# Designing a minibinder against a STAS domain

The target is a STAS domain-containing protein, and the binder is a helical miniprotein of 93 residues.

Target sequence: MSFIAYSNDTHTVIEVDAPHFDAKTVPSFRQCIDGLDDSLNRCMLLDLTSVTFMDSSALGALMALRKTHQCDTICLITESVPVLQLLKVTKVDQLVTVYPDLEQAITAN

Starting binder: SNETPAERSKRLRKTAREALAKAKAKLADFKKTASKLTLKEKINVLTDILIDFFKAETAADALVYDLGEDPAILKNYVKNFRIVLNEAVKQLN

Co-folded model of the target and the binder:
């Protein structure tokens, strides 16, 4: 189980507890998302603090999240240079907001 | 799955080709309609284009790294999609 999710009245936080978020882990991510029952929270905080590598399958799953859960706001938490560079070259950085830690993401949203 | 490597290659090539074609069509329409769209609607269009991009790149990656096909396949899809994405992002501003 590489994914932990929890919600309150204002946020859903999904923690990725693995160094790689890629095609091998995407099914578990989808299962975690499908188990969420908080349809009132449209602010999703994806904590990628532990993640040092992502691939296009993971980015595709992240983008699909906006469509399947009608998520209005997606925030990513990462300081990983490889992850930040991937977000930039794929233009995903135009569709999400990135914070260096979870506390800043919660404070801003 | 009882899919042979040759059948998998054919399916992945079809997936990648169709996704790129859909992304190009979405971009062409977006260029015509963007001035009439809200920011939220523009973000939804870009999201749909990115979903197509990642579908194609995932398929091309499997062709190269799982099936051992020519690395140029992946390079060509990434290059084509970079052009599409840069043009789509311009419509946000």

The target's site is mostly helical. Leu59, Gly60, Met63, Thr90, Val92 and Leu95 form a largely nonpolar patch, bordered by Ser56, Arg66, Lys67, Asp72 and Lys91. The binder covers it with helix 2, supported by helix 3.

Every structure and every effect on binding here comes from computation, not experiment. Each step alters the reference, the best design so far, beginning with the starting binder.

## Along helix 2

Step 1. Does T58L improve binding to the target?

Prediction: No, it makes binding far worse. Binder Thr58 hydrogen-bonds to target Ser56. Leucine is bulkier and has no hydroxyl, and either difference could explain why the variant cannot be placed reliably on the target.

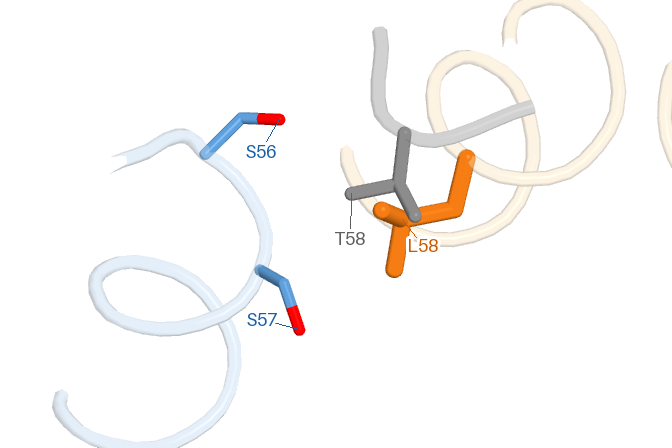
T58L beside target Ser56 and Ser57, with the old side chain gray, the new one orange and target residues blue. The close-ups each come from a single predicted structure, whose polar contacts are dashed; the text counts only contacts that most of the models share.

Step 2. If F54S were the only difference from the reference, would binding remain the same?

Prediction: No, it would decrease sharply. Binder Phe54 lies against target Ser56, Leu59, Gly60, Met63, Thr90 and Val92. Serine touches Gly60 and hydrogen-bonds to the target's Ser57 backbone, but the binder shifts, and its Leu50 and Ile51 leave Met63. A new polar bond apparently cannot replace a buried ring.

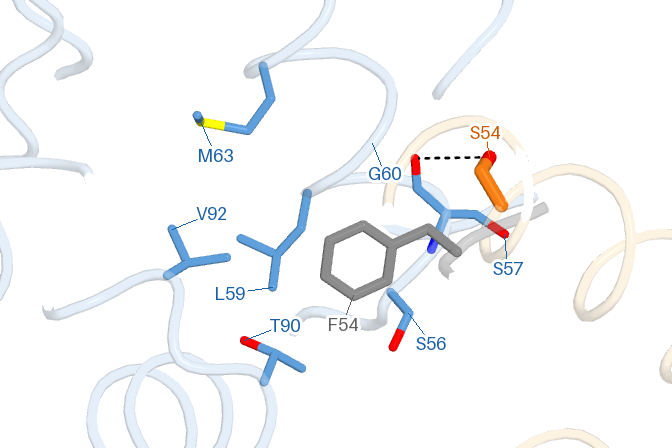
F54S with target Ser57, Gly60, Met63 and their neighbors.

Step 3. What is your best estimate: does F54L strengthen, weaken or preserve binding?

Prediction: It greatly weakens it. Leucine keeps target Ser56, Leu59 and Gly60 but misses Met63, Thr90 and Val92. Being nonpolar seems insufficient without the ring's reach.

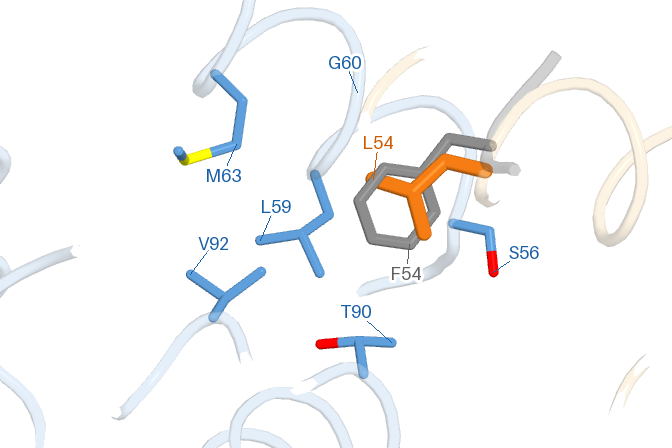
F54L with target Ser56, Leu59, Gly60, Met63, Thr90 and Val92.

Step 4. Compare the T47A variant with the reference: which binds more tightly?

Prediction: The reference does, by far. Binder Thr47 rests against target Met63, Arg66 and Lys67. With alanine, no dependable arrangement emerges, perhaps because a lone methyl group leaves that space underfilled.

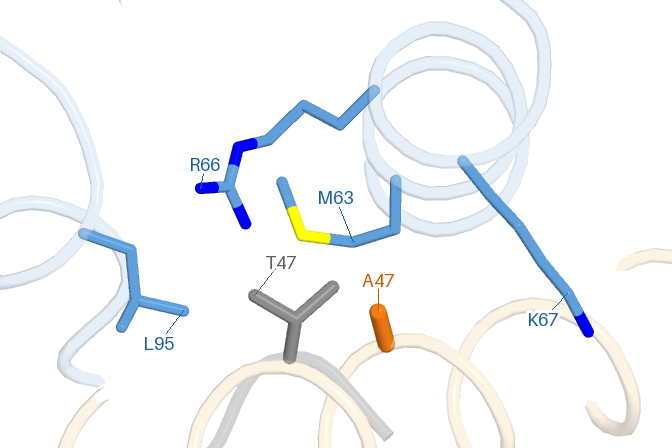
T47A with target Met63, Arg66, Lys67 and Leu95.

## The Lys91 and Leu95 side of the target

Step 5. True or false: L46F+L85V makes this a weaker binder.

Prediction: False, it becomes stronger. On helix 2, Phe46 meets target Leu95 as leucine did. On helix 3, Val85 settles against target Lys91, which Leu85 only grazed. Some contacts lapse, including binder Lys40's salt bridge to target Asp72. This step cannot divide the credit, and both changes enter the reference.

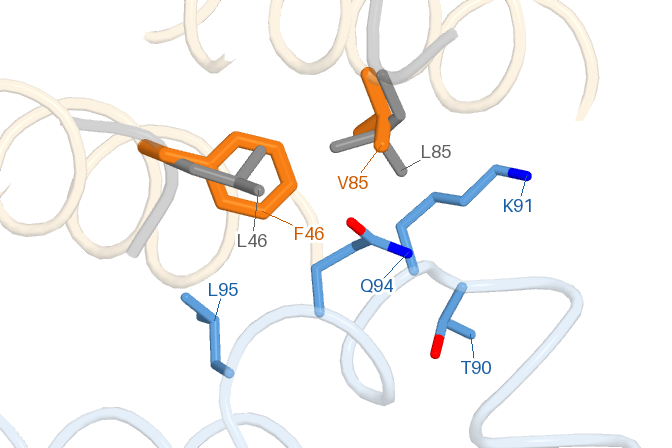
L46F+L85V with target Thr90, Lys91, Gln94 and Leu95.

Step 6. Does F46D improve binding?

Prediction: No, binding becomes much worse. The binder's ring lay on target Leu95, and the aspartate variant finds no convincing fit. Stripping water from a carboxylate to set it beside leucine is probably too costly.

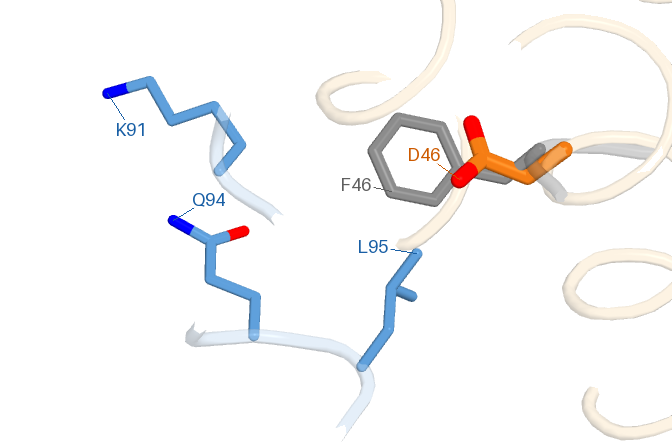
F46D with target Lys91, Gln94 and Leu95.

## Helices 2 and 3 around the central patch

Step 7. If F54L+R82S were the only difference from the reference, would binding stay the same?

Prediction: No, it would decrease. Binder Leu54 again falls short of target Met63, Thr90 and Val92. Position 82, on helix 3, makes no lasting target contact as either residue, so F54L, harmful alone in step 3, is the likely cause.

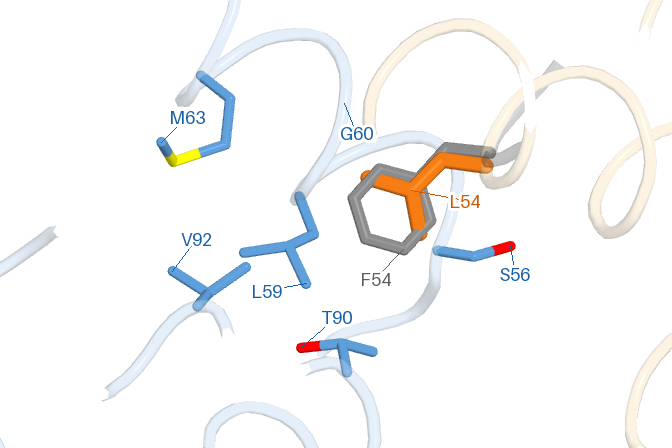
F54L amid target Leu59, Met63, Thr90 and Val92.

Step 8. Would you estimate that T47V+F81L strengthens, weakens or preserves binding?

Prediction: It roughly preserves it. Binder Val47 keeps target Met63 but loses Lys67, while Leu81 on helix 3 gives up phenylalanine's contact with target Thr90. Valine is branched like threonine, so shape may be what alanine lacked in step 4. Neither change is kept.

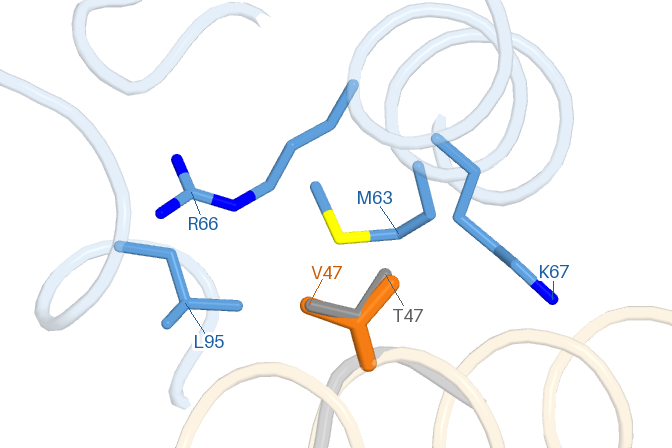
T47V with target Met63, Arg66, Lys67 and Leu95.

Step 9. Which binds more tightly, the I51E+F81Q variant or the reference?

Prediction: Neither; they look equivalent. Binder Glu51 retains isoleucine's contact with target Met63 and adds a salt bridge to Lys67, while binder Gln81 merely brushes target Thr90. A gain and a loss may cancel, or both may be negligible. The reference stands.

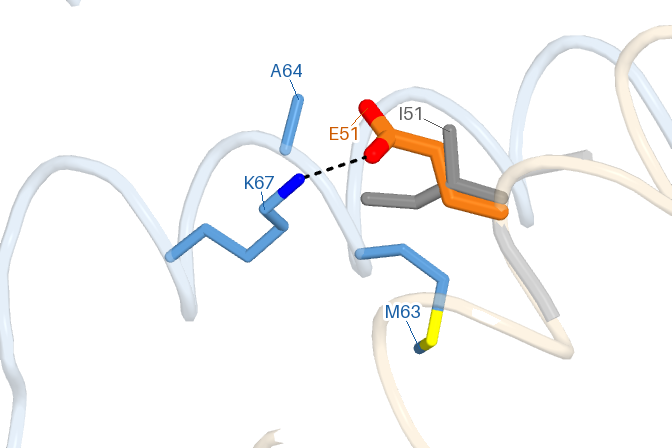
I51E with target Met63, Ala64 and Lys67.

Step 10. True or false: V78A weakens binding.

Prediction: False; binding barely shifts. Neither valine nor alanine at this helix 3 position consistently reaches the target. A hydrogen bond appears between binder Asp61 and target Ser56 without evident benefit, and the change is left behind.

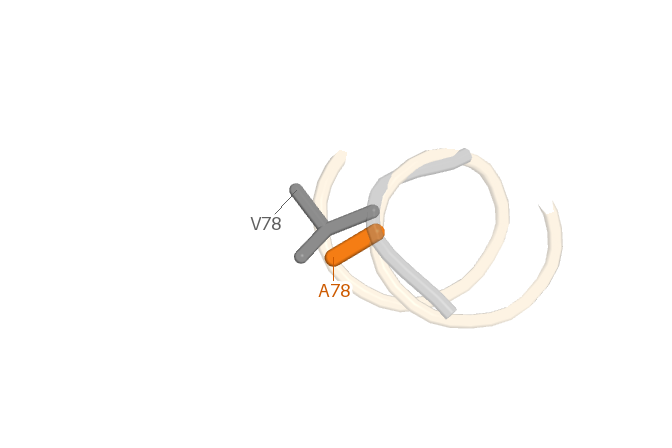
V78A, with no target residue near enough to draw.

Step 11. Does L50A+F54P improve binding?

Prediction: No, it makes binding far worse. Binder Leu50 and Phe54 both cover target Met63, and without them no clear docking is found. Both replacements remove nonpolar bulk, and proline may also distort helix 2, but these effects cannot be separated here.

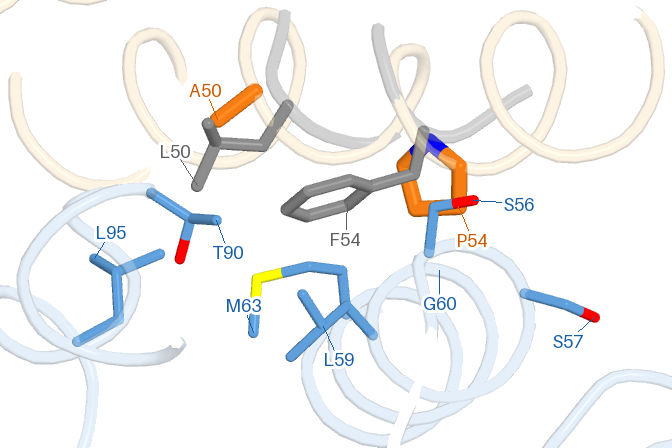
L50A+F54P laid onto the earlier design's pose, with target Leu59, Gly60, Met63, Thr90 and Leu95.

Step 12. With E57L as the only difference, would binding remain the same?

Prediction: No, it would increase. Glutamate and leucine at this helix 2 position both touch target Ser56, so the contacts do not explain the gain. Possibly an uncharged side chain is easier to bury at the patch's edge. E57L joins the reference.

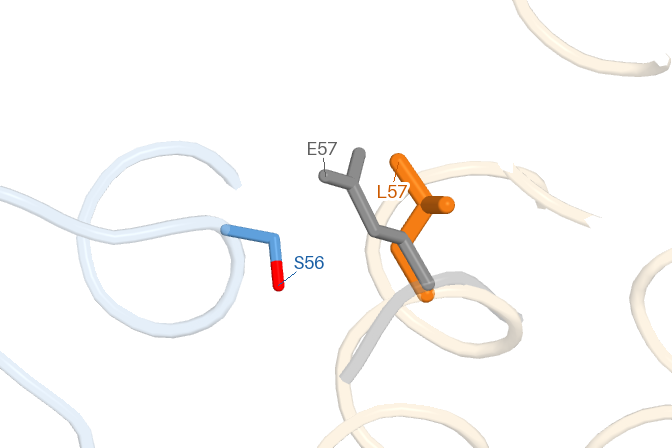
E57L beside target Ser56.

Step 13. By your best estimate, does F54Y strengthen, weaken or preserve binding?

Prediction: It weakens it severely. Tyrosine adds only a hydroxyl, yet the binder loses its well-defined placement. The space among target Leu59, Met63, Thr90 and Val92 may offer that group neither room nor a suitable partner.

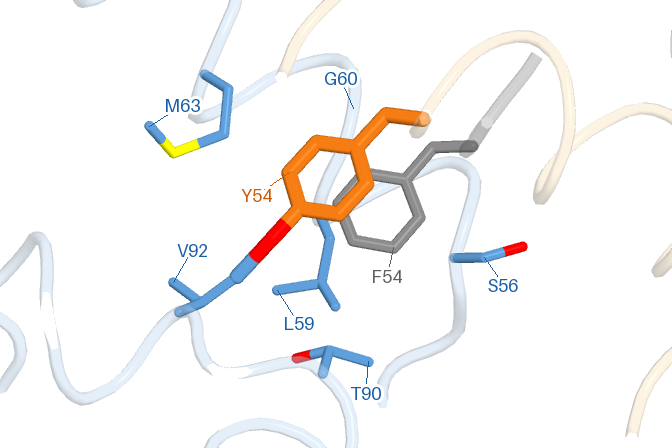
F54Y with target Leu59, Met63, Thr90 and Val92.

## The first turns of helix 2

Step 14. Compare the F46L variant with the reference: which binds more tightly?

Prediction: Neither; they come out about even. Binder Phe46 now touches target Lys91 and Leu95, and leucine keeps only Leu95. The ring looks dispensable, hinting that L85V mattered more in step 5, although the background has since changed. Phe46 stays.

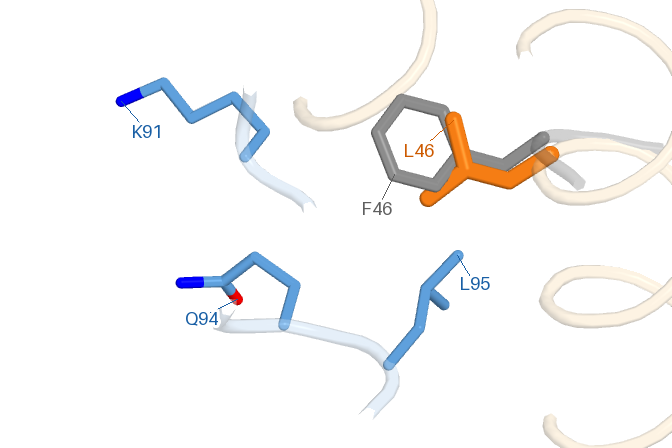
F46L with target Lys91, Gln94 and Leu95.

Step 15. True or false: I43K makes this a weaker binder.

Prediction: False, it becomes stronger. Binder Ile43 only skims target Arg66 and Leu95, whereas lysine lies against Leu95, and binder Lys40 gains contact with target Asp72. Lysine's long hydrocarbon stem may supply packing while its charge stays in water. I43K is carried forward.

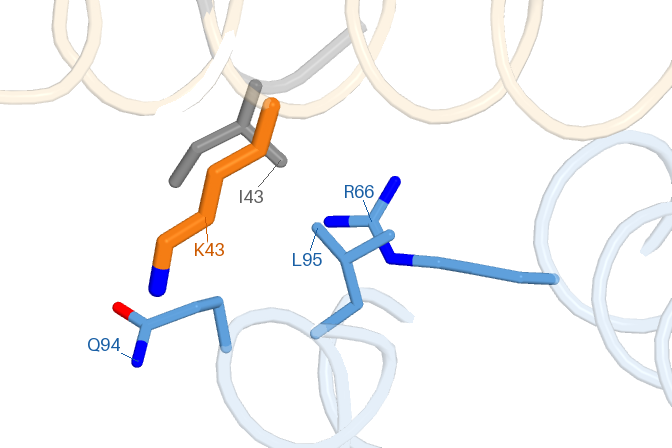
I43K with target Arg66, Gln94 and Leu95.

## The edges and middle of the site

Step 16. Does L57T+V89R improve binding?

Prediction: No, binding is much worse. In the reference, binder Leu57 lightly touches target Ser56, and binder Val89, on helix 3, rests on target Lys91. The variant yields no trustworthy complex. Repulsion between arginine and Lys91 is plausible, but neither change is tested alone.

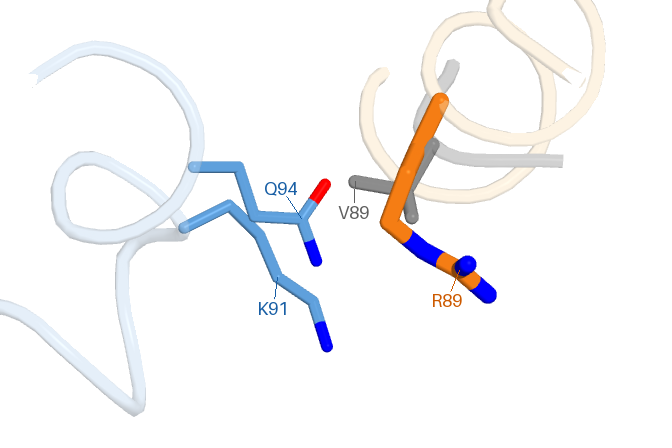
V89R with target Lys91 and Gln94.

Step 17. If L50K were the only difference, would binding remain the same?

Prediction: No, it would fall steeply. Binder Leu50 sits against target Met63, and with lysine the binder's placement becomes uncertain. Unlike position 43, this central spot probably gives a charge no route to water.

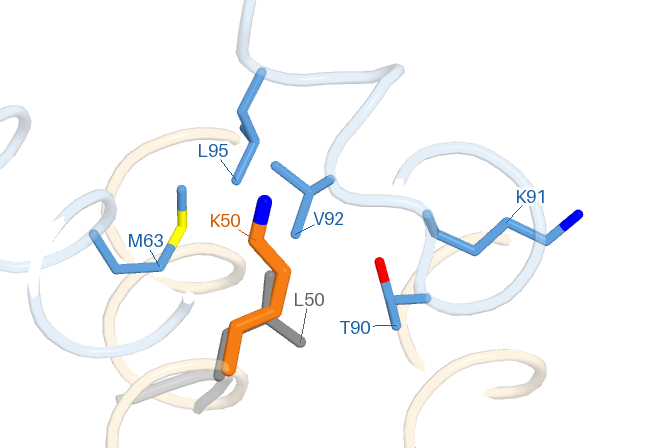
L50K laid onto the earlier design's pose, with target Met63, Thr90, Lys91, Val92 and Leu95.

## The whole interface

The best design is the reference from step 15. It carries I43K+L46F+E57L+L85V and is predicted to bind far better than the start.

Final binder: SNETPAERSKRLRKTAREALAKAKAKLADFKKTASKLTLKEKKNVFTDILIDFFKALTAADALVYDLGEDPAILKNYVKNFRIVVNEAVKQLN

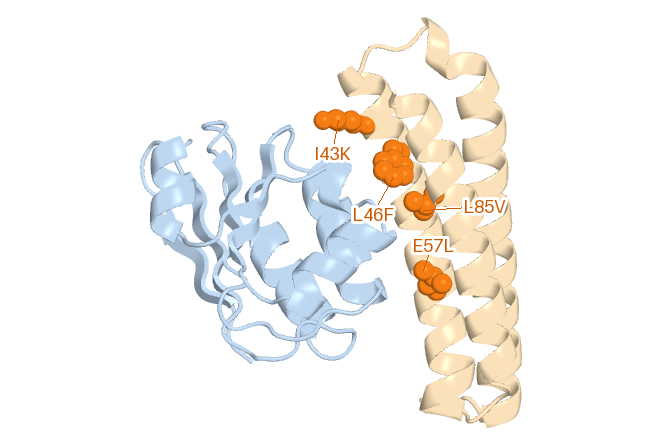
The final complex, with the target pale blue, the binder pale orange and side chains that differ from the start as orange spheres.

What does this target want? The predictions favor a nonpolar center on binder helix 2, with phenylalanine at 54 spanning the patch and leucine at 50 against target Met63. Around it they favor a small branched residue at 47, threonine at 58 to hydrogen-bond with target Ser56, and leucine or phenylalanine at 46 against target Leu95.

At the edges, they favor lysine over isoleucine at binder position 43 and leucine over glutamate at 57. Valines at 85 and 89 appear to suit target Lys91, though that evidence comes from paired changes, as does the apparent tolerance at binder positions 51 and 81.

The changes to avoid, by these predictions, are shrinking the binder's Phe54 or giving it a hydroxyl, trimming 47 to alanine, putting leucine at 58, and bringing charge onto the nonpolar patch at 46 or 50.